Client: The target is a bacterial DUF3303 domain-containing protein: MQLFLADCQFSDIDNQIKAYKLFIEAWENGEMAKSDKTDDFEMLFRVHAPGEGRVVCLCKAKSDKEIFEHFAPWRAKFGIHMEFTPVISCQNIVDYHKNLFNSMT

The starting nanobody is: DVQLVESGGGLVQPGGSLRLSCAASGFTFDDYAMGWFRQAPGKEREFIGAISWDGSSTYYAVSEKGRFTISRDNSKNTLYLQMNSLRPEDTAVYYCAARLFFNRRVEPEYFAYWGQGTLVTVSS

Predicted starting complex, target first:
Amino acid sequence: MQLFLADCQFSDIDNQIKAYKLFIEAWENGEMAKSDKTDDFEMLFRVHAPGEGRVVCLCKAKSDKEIFEHFAPWRAKFGIHMEFTPVISCQNIVDYHKNLFNSMT
Amino acid sequence: DVQLVESGGGLVQPGGSLRLSCAASGFTFDDYAMGWFRQAPGKEREFIGAISWDGSSTYYAVSEKGRFTISRDNSKNTLYLQMNSLRPEDTAVYYCAARLFFNRRVEPEYFAYWGQGTLVTVSS
């Protein structure tokens, strides 16, 4: 599975309040856990900066389809601006560069 | 107290039409995607279709072939199922169900709330 960094920004405080009221419900009743881990998607970290209205996530997914499917409902409902960046683990960055350098010889 | 109450079932002739309603109370209706299911005597509960929390997207089971239309009115906390060209095999108890907006699964265990059902009988 591929790693993605998601950087999410609420557009206003009213949507932020509505989103966190729902998030509390979904967190406590186990629905967030079901959404955060499937065969094709896993939320590795989600951290919140509520003073900025910002959420930063590191997740892994089979493809960008699973990223879209996980995040798009939240973006659409609460007007959250979201930036997604494909990222690479330390071990994979090492392995990819070793393979590249070997092929150049 | 969460309640989903279906209405509009009854006896209808083959080829007829029927509109079912589902009145919701006790929860924030526009936080939920809504679905319709049915269960014929002696059969498993069958998914009919679902509608997003804001009504902007609908999804239908392949077997419906365009005869059924799902809609919702969030100002009235009501879900609808329009059924056209009804056939005897559409005879079943019809259920509405609710799941959180971000859950995209259609299996019954992902729906948090269920109505009691309304009987639709298609017979001459």

How does it sit?

Consultant: Every structure and outcome here is a model's prediction, plausible but never measured. Numbering runs sequentially along each chain.

The nanobody lies against a helical surface. In CDR3, F101 nestles among target L22, P73, W74, K77 and F78. L100 and F102 both meet target A26 and E31, with F102 also reaching target S35 and W74, and Y110 rests on target K34. In CDR1, Y32 hydrogen-bonds to target E25. Target K77 forms a salt bridge with binder D31, makes a backbone hydrogen bond with binder D30 and touches W53 of CDR2.

Client: True or false: L100Y+F101W weakens binding.

Consultant: False; predicted binding barely shifts. Y100 adds hydrogen bonds to target E25 and N29, and W101 keeps its neighbours while bonding to the backbone of target P73. However, binder W53 leaves target K77, perhaps offsetting those gains. The starting design remains the incumbent, our best so far.

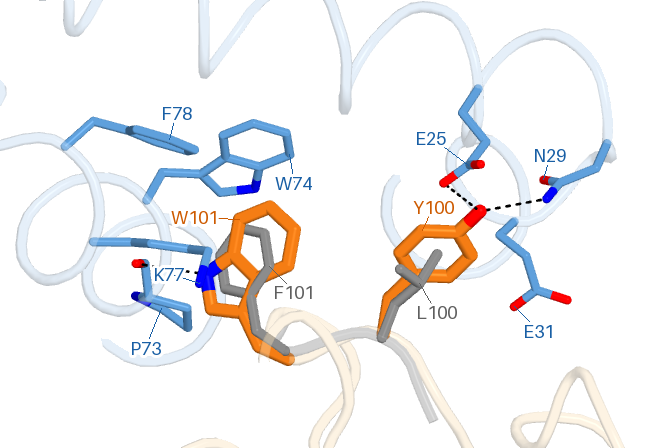
L100Y+F101W near target E25, N29, P73 and W74, with old side chains gray, new ones orange and target residues blue. Dashes in these pictures mark polar contacts in a single prediction; the text goes by what most predictions agree on, which may be fewer bonds.

Client: If Y32V were made, would binding suffer?

Consultant: Yes, it is predicted to suffer. No reliable pose emerges, but valine is probably too short to reach target E25 as tyrosine does.

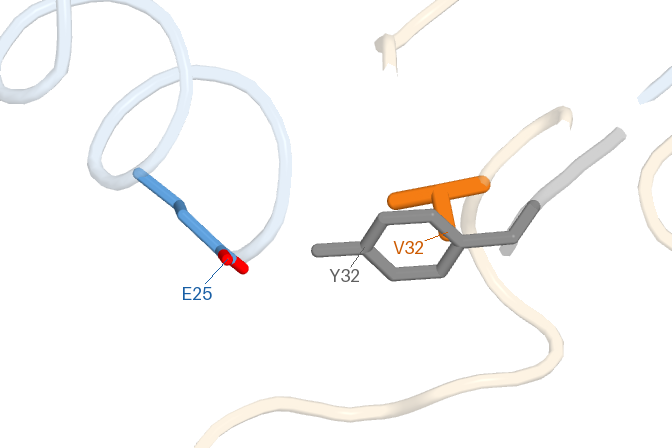
Y32V beside target E25.

Client: Would D30G+F101N+N103S help or hurt?

Consultant: Hurt badly, in the prediction, leaving no dependable pose. Removing the F101 ring from its largely hydrophobic surroundings is my suspect, although the changes aren't separated.

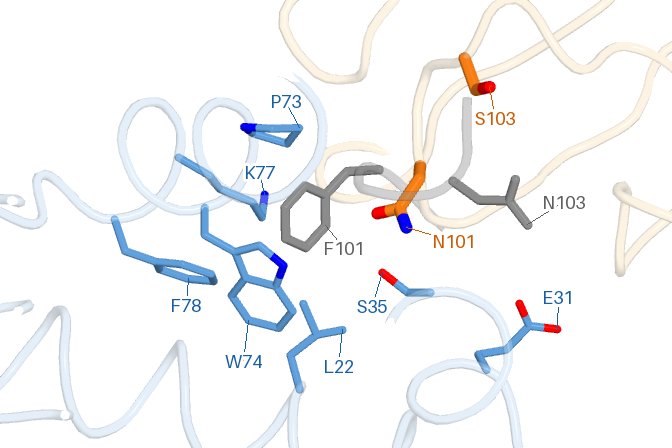
F101N+N103S laid onto the earlier pose, near target E31, P73, W74 and F78.

Client: True or false: Y32K+L100R+F102L makes a weaker binder.

Consultant: True, it is modelled as far weaker, with its placement unresolved. Putting charge where L100 packs, or losing the rings at binder positions 32 and 102, could each contribute.

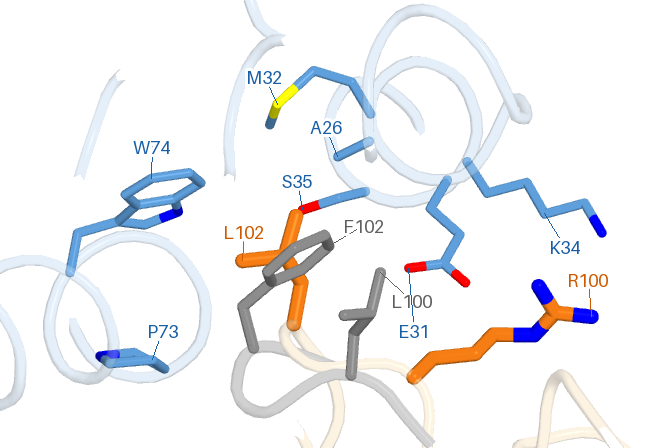
L100R+F102L near target A26, E31, S35 and W74.

Client: Would binding suffer with Y32R?

Consultant: No, it is expected to hold steady. Arginine replaces the hydrogen bond with salt bridges to target E25 and E31, and binder Y113 also engages target E25, while binder F102 loses target A26. The new charge pairs bring no net advantage, so the incumbent stays.

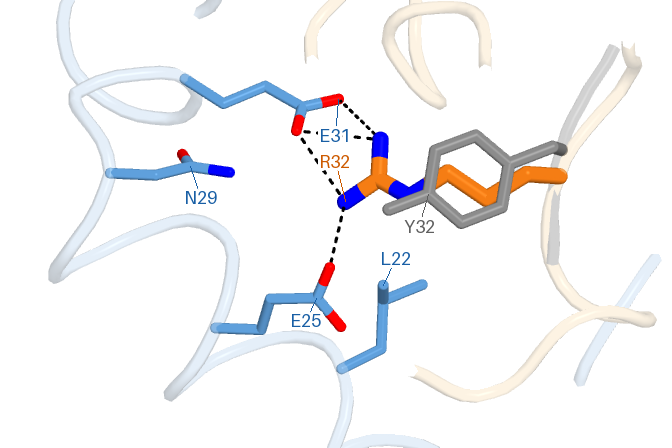
Y32R near target E25 and E31.

Client: Would L100V help or hurt?

Consultant: Help, the model says, and this design becomes the incumbent. The pose shifts: valine keeps target E31, trades target A26 for L22 and W74, and makes backbone hydrogen bonds with target E31 and K77. Binder D31 loses its salt bridge. The shorter hydrophobic side chain may let the loop settle closer.

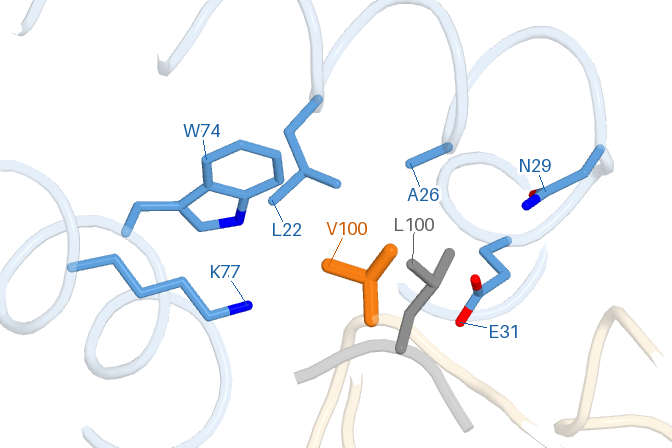
L100V among target L22, E31, W74 and K77.

Client: True or false: R99S weakens binding.

Consultant: True, predicted binding weakens. This CDR3 arginine only grazes target E31, whereas serine hydrogen-bonds to it. Binder V100 loses target W74, however, which might outweigh the new bond.

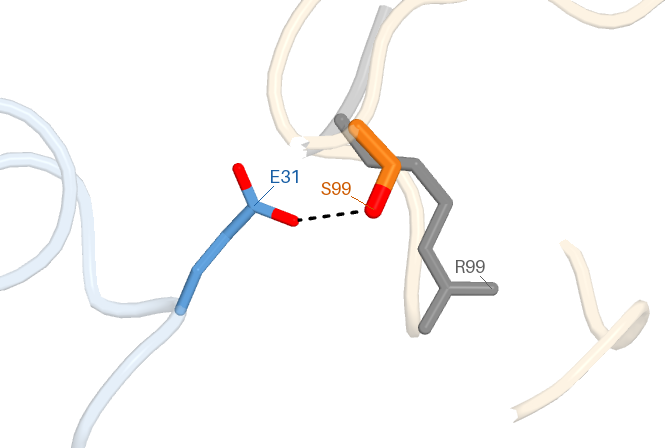
R99S beside target E31.

Client: If Y113Q were made, would binding suffer?

Consultant: Yes, the computed loss is large, with no trustworthy pose. Y113 in the incumbent's CDR3 lies against target N29 and hydrogen-bonds to it. Glutamine can also form hydrogen bonds, so the ring's shape or reach probably matters.

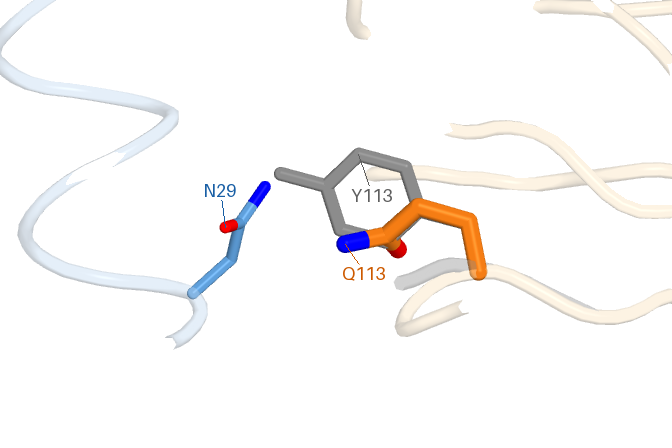
Y113Q laid onto the earlier pose, beside target N29.

Client: Would V100N+R105I+Y110R help or hurt?

Consultant: Hurt greatly, by prediction, and the model can't place it reliably. These CDR3 changes make position 100 polar, remove the R105 side chain that pairs with target D40, and put a positive charge where Y110 meets target K34. Any could be responsible.

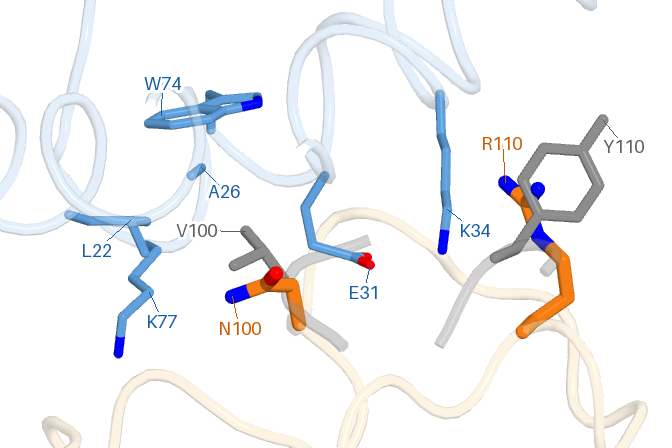
V100N+Y110R near target L22, E31, K34 and W74.

Client: True or false: V100K makes a weaker binder.

Consultant: True, far weaker in the model, with no settled pose. Although target E31 is acidic, a long, charged lysine probably fits poorly where valine meets target L22 and W74.

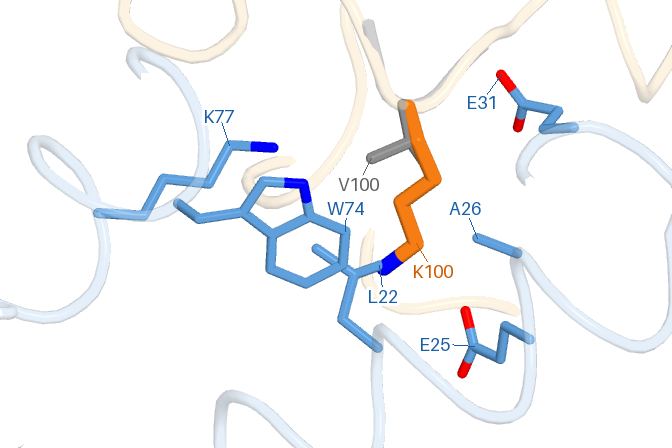
V100K laid onto the earlier pose, near target L22, E31 and W74.

Client: Would binding suffer with D31S+V100F+A112K?

Consultant: Yes, it is predicted to suffer severely. The pose moves, and F100 meets target E25, A26 and E31 without valine's backbone bonds. S31 loses target K77, while K112 in CDR3 swaps packing for a bond to the backbone of target N29. Bulk at position 100 may displace the loop, but that change isn't isolated.

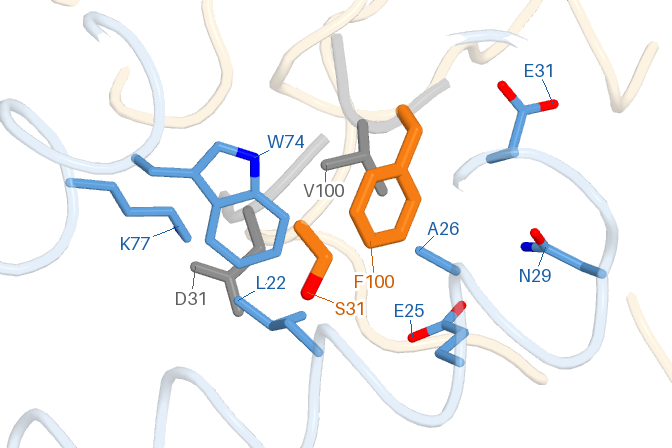
D31S+V100F near target L22, E25, A26 and E31.

Client: Would V100I help or hurt?

Consultant: Neither, really, as computed. Isoleucine keeps the backbone bond with target E31 and touches target L22, E25 and A26, though binder Y113 loses target N29. A similar branched hydrophobe seems acceptable, but the incumbent keeps valine.

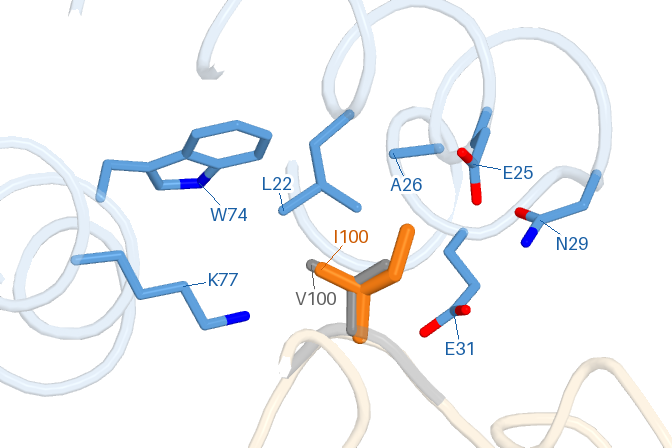
V100I among target L22, E25, A26 and E31.

Client: True or false: D30S+R104P+A112P weakens binding.

Consultant: False, predicted binding strengthens, making this the incumbent. In CDR3, R104 sits near the similarly charged target K65, whereas P104 rests against target E69. P112 retains alanine's contacts with target N29 and E31, and binder position 30 has no lasting contact either way. Reduced repulsion or a stiffer loop could explain the gain, but no single change can claim it.

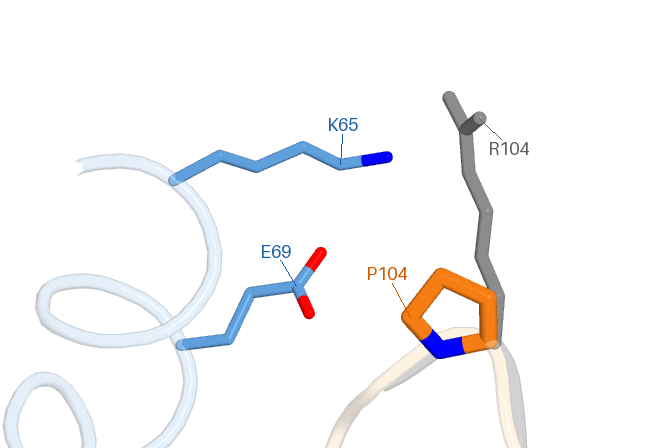
R104P near target K65 and E69.

Client: If D31G+R99K were made, would binding suffer?

Consultant: No, it is actually expected to improve, and both changes join the incumbent. G31 largely lets go of target L22 and K77, while K99, like arginine, only brushes target E31. The pose adjusts, and binder T28 gains packing against target L22 and hydrogen bonds with target E25. The benefit may therefore be indirect.

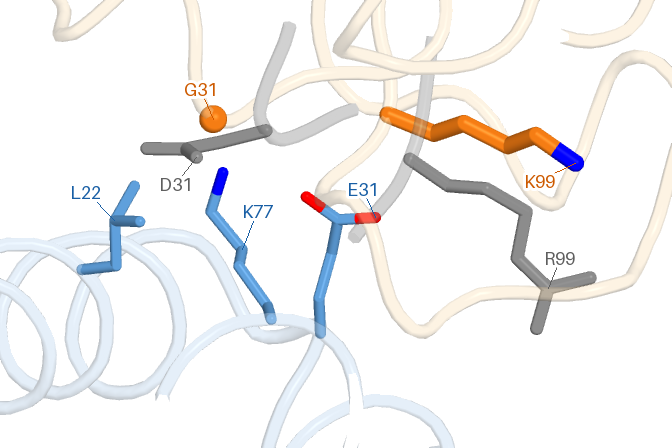
D31G+R99K near target L22, E31 and K77.

Client: Would W53S+P112R help or hurt?

Consultant: Hurt sharply, the model suggests, with no convincing pose. The design gives up both the tryptophan against target K77 and the compact proline against target N29 and E31. Either loss could matter.

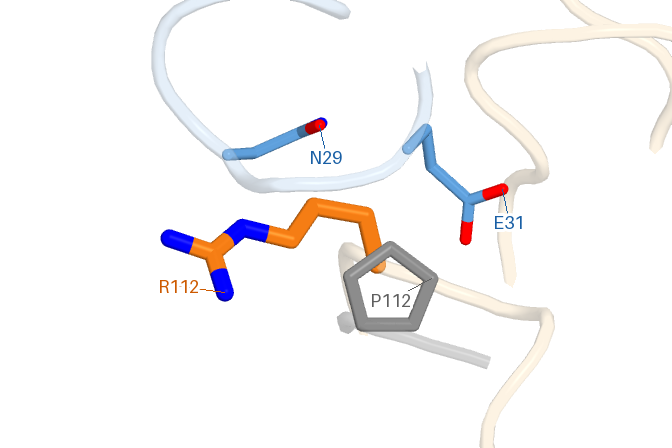
P112R beside target N29 and E31.

Client: True or false: V100K weakens this incumbent's binding.

Consultant: True, predicted binding again falls steeply, and the pose is uncertain. Valine now sits against target A26 and E31, and lysine seems no better suited to this arrangement.

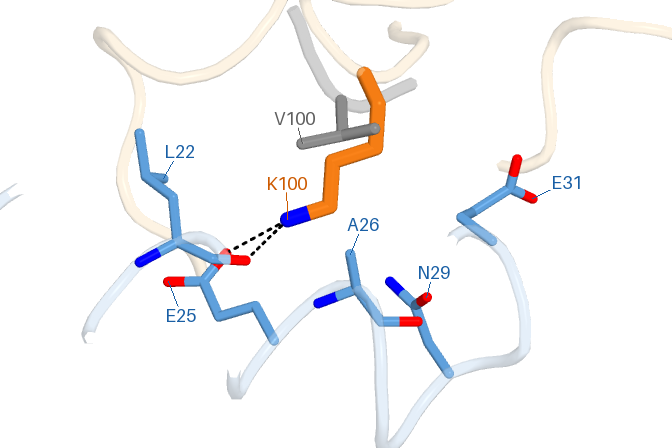
V100K near target E25, A26 and E31.

Client: Would binding suffer with Y32F?

Consultant: No, modelled binding holds steady, and the incumbent stays. Phenylalanine loses the hydrogen bond but lies against target L22 and E25. Together with the valine and arginine results, this suggests that reach matters more than the hydroxyl.

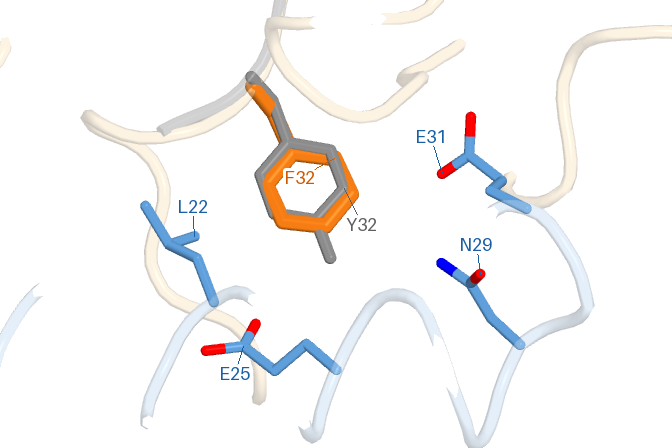
Y32F beside target L22 and E25.

Client: Would S30R+G31I+F101T help or hurt?

Consultant: Hurt heavily, by prediction, with no credible pose. Threonine probably can't fill the space F101 occupies. Arginine near target K77, or bulk replacing binder G31, may add to the damage.

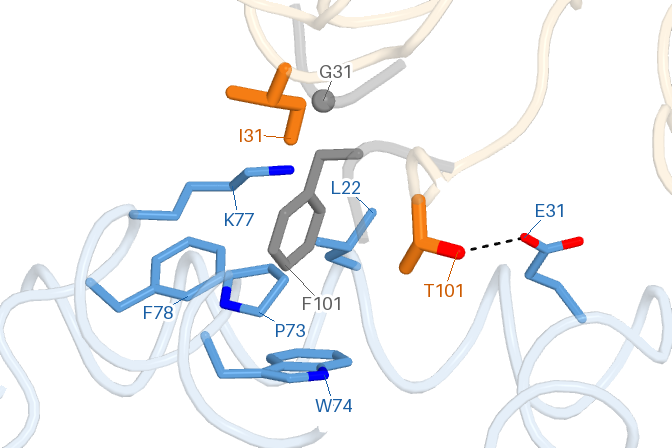
G31I+F101T near target L22, W74, K77 and F78.

Client: Which design comes out best overall?

Consultant: The one carrying D30S+D31G+R99K+L100V+R104P+A112P. It is predicted to bind far better than the start, with a confidently modelled interface.

Its sequence is: DVQLVESGGGLVQPGGSLRLSCAASGFTFSGYAMGWFRQAPGKEREFIGAISWDGSSTYYAVSEKGRFTISRDNSKNTLYLQMNSLRPEDTAVYYCAAKVFFNPRVEPEYFPYWGQGTLVTVSS

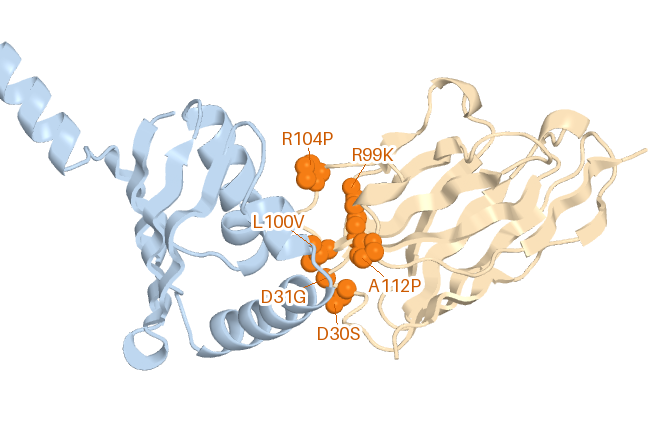
The whole final complex, with the target pale blue, the binder pale orange and side chains that differ from the start as orange spheres.

Client: What does this target want from a binder?

Consultant: The predictions favor a hydrophobic CDR3 centre. At binder position 100, that means a compact branched side chain, valine or isoleucine. Aromatic rings at 101 and 102 cover the patch around target P73 and W74, though neither position is changed on its own.

Around that centre, they favor binder Y113 against target N29, and a side chain at binder position 32 that reaches target E25, such as tyrosine, phenylalanine or arginine. Binder T28, W53 and Y110 supply further contacts. Binder S30, P104 and P112 are favored as a group, as are G31 and K99.

The predictions argue against lysine at binder position 100, valine at 32, serine at 99 and glutamine at 113. Designs that remove the ring at 53, 101, 102 or 110 also fare poorly, always alongside other changes. An added hydrogen bond or salt bridge is no assurance of better predicted binding when packing is lost elsewhere.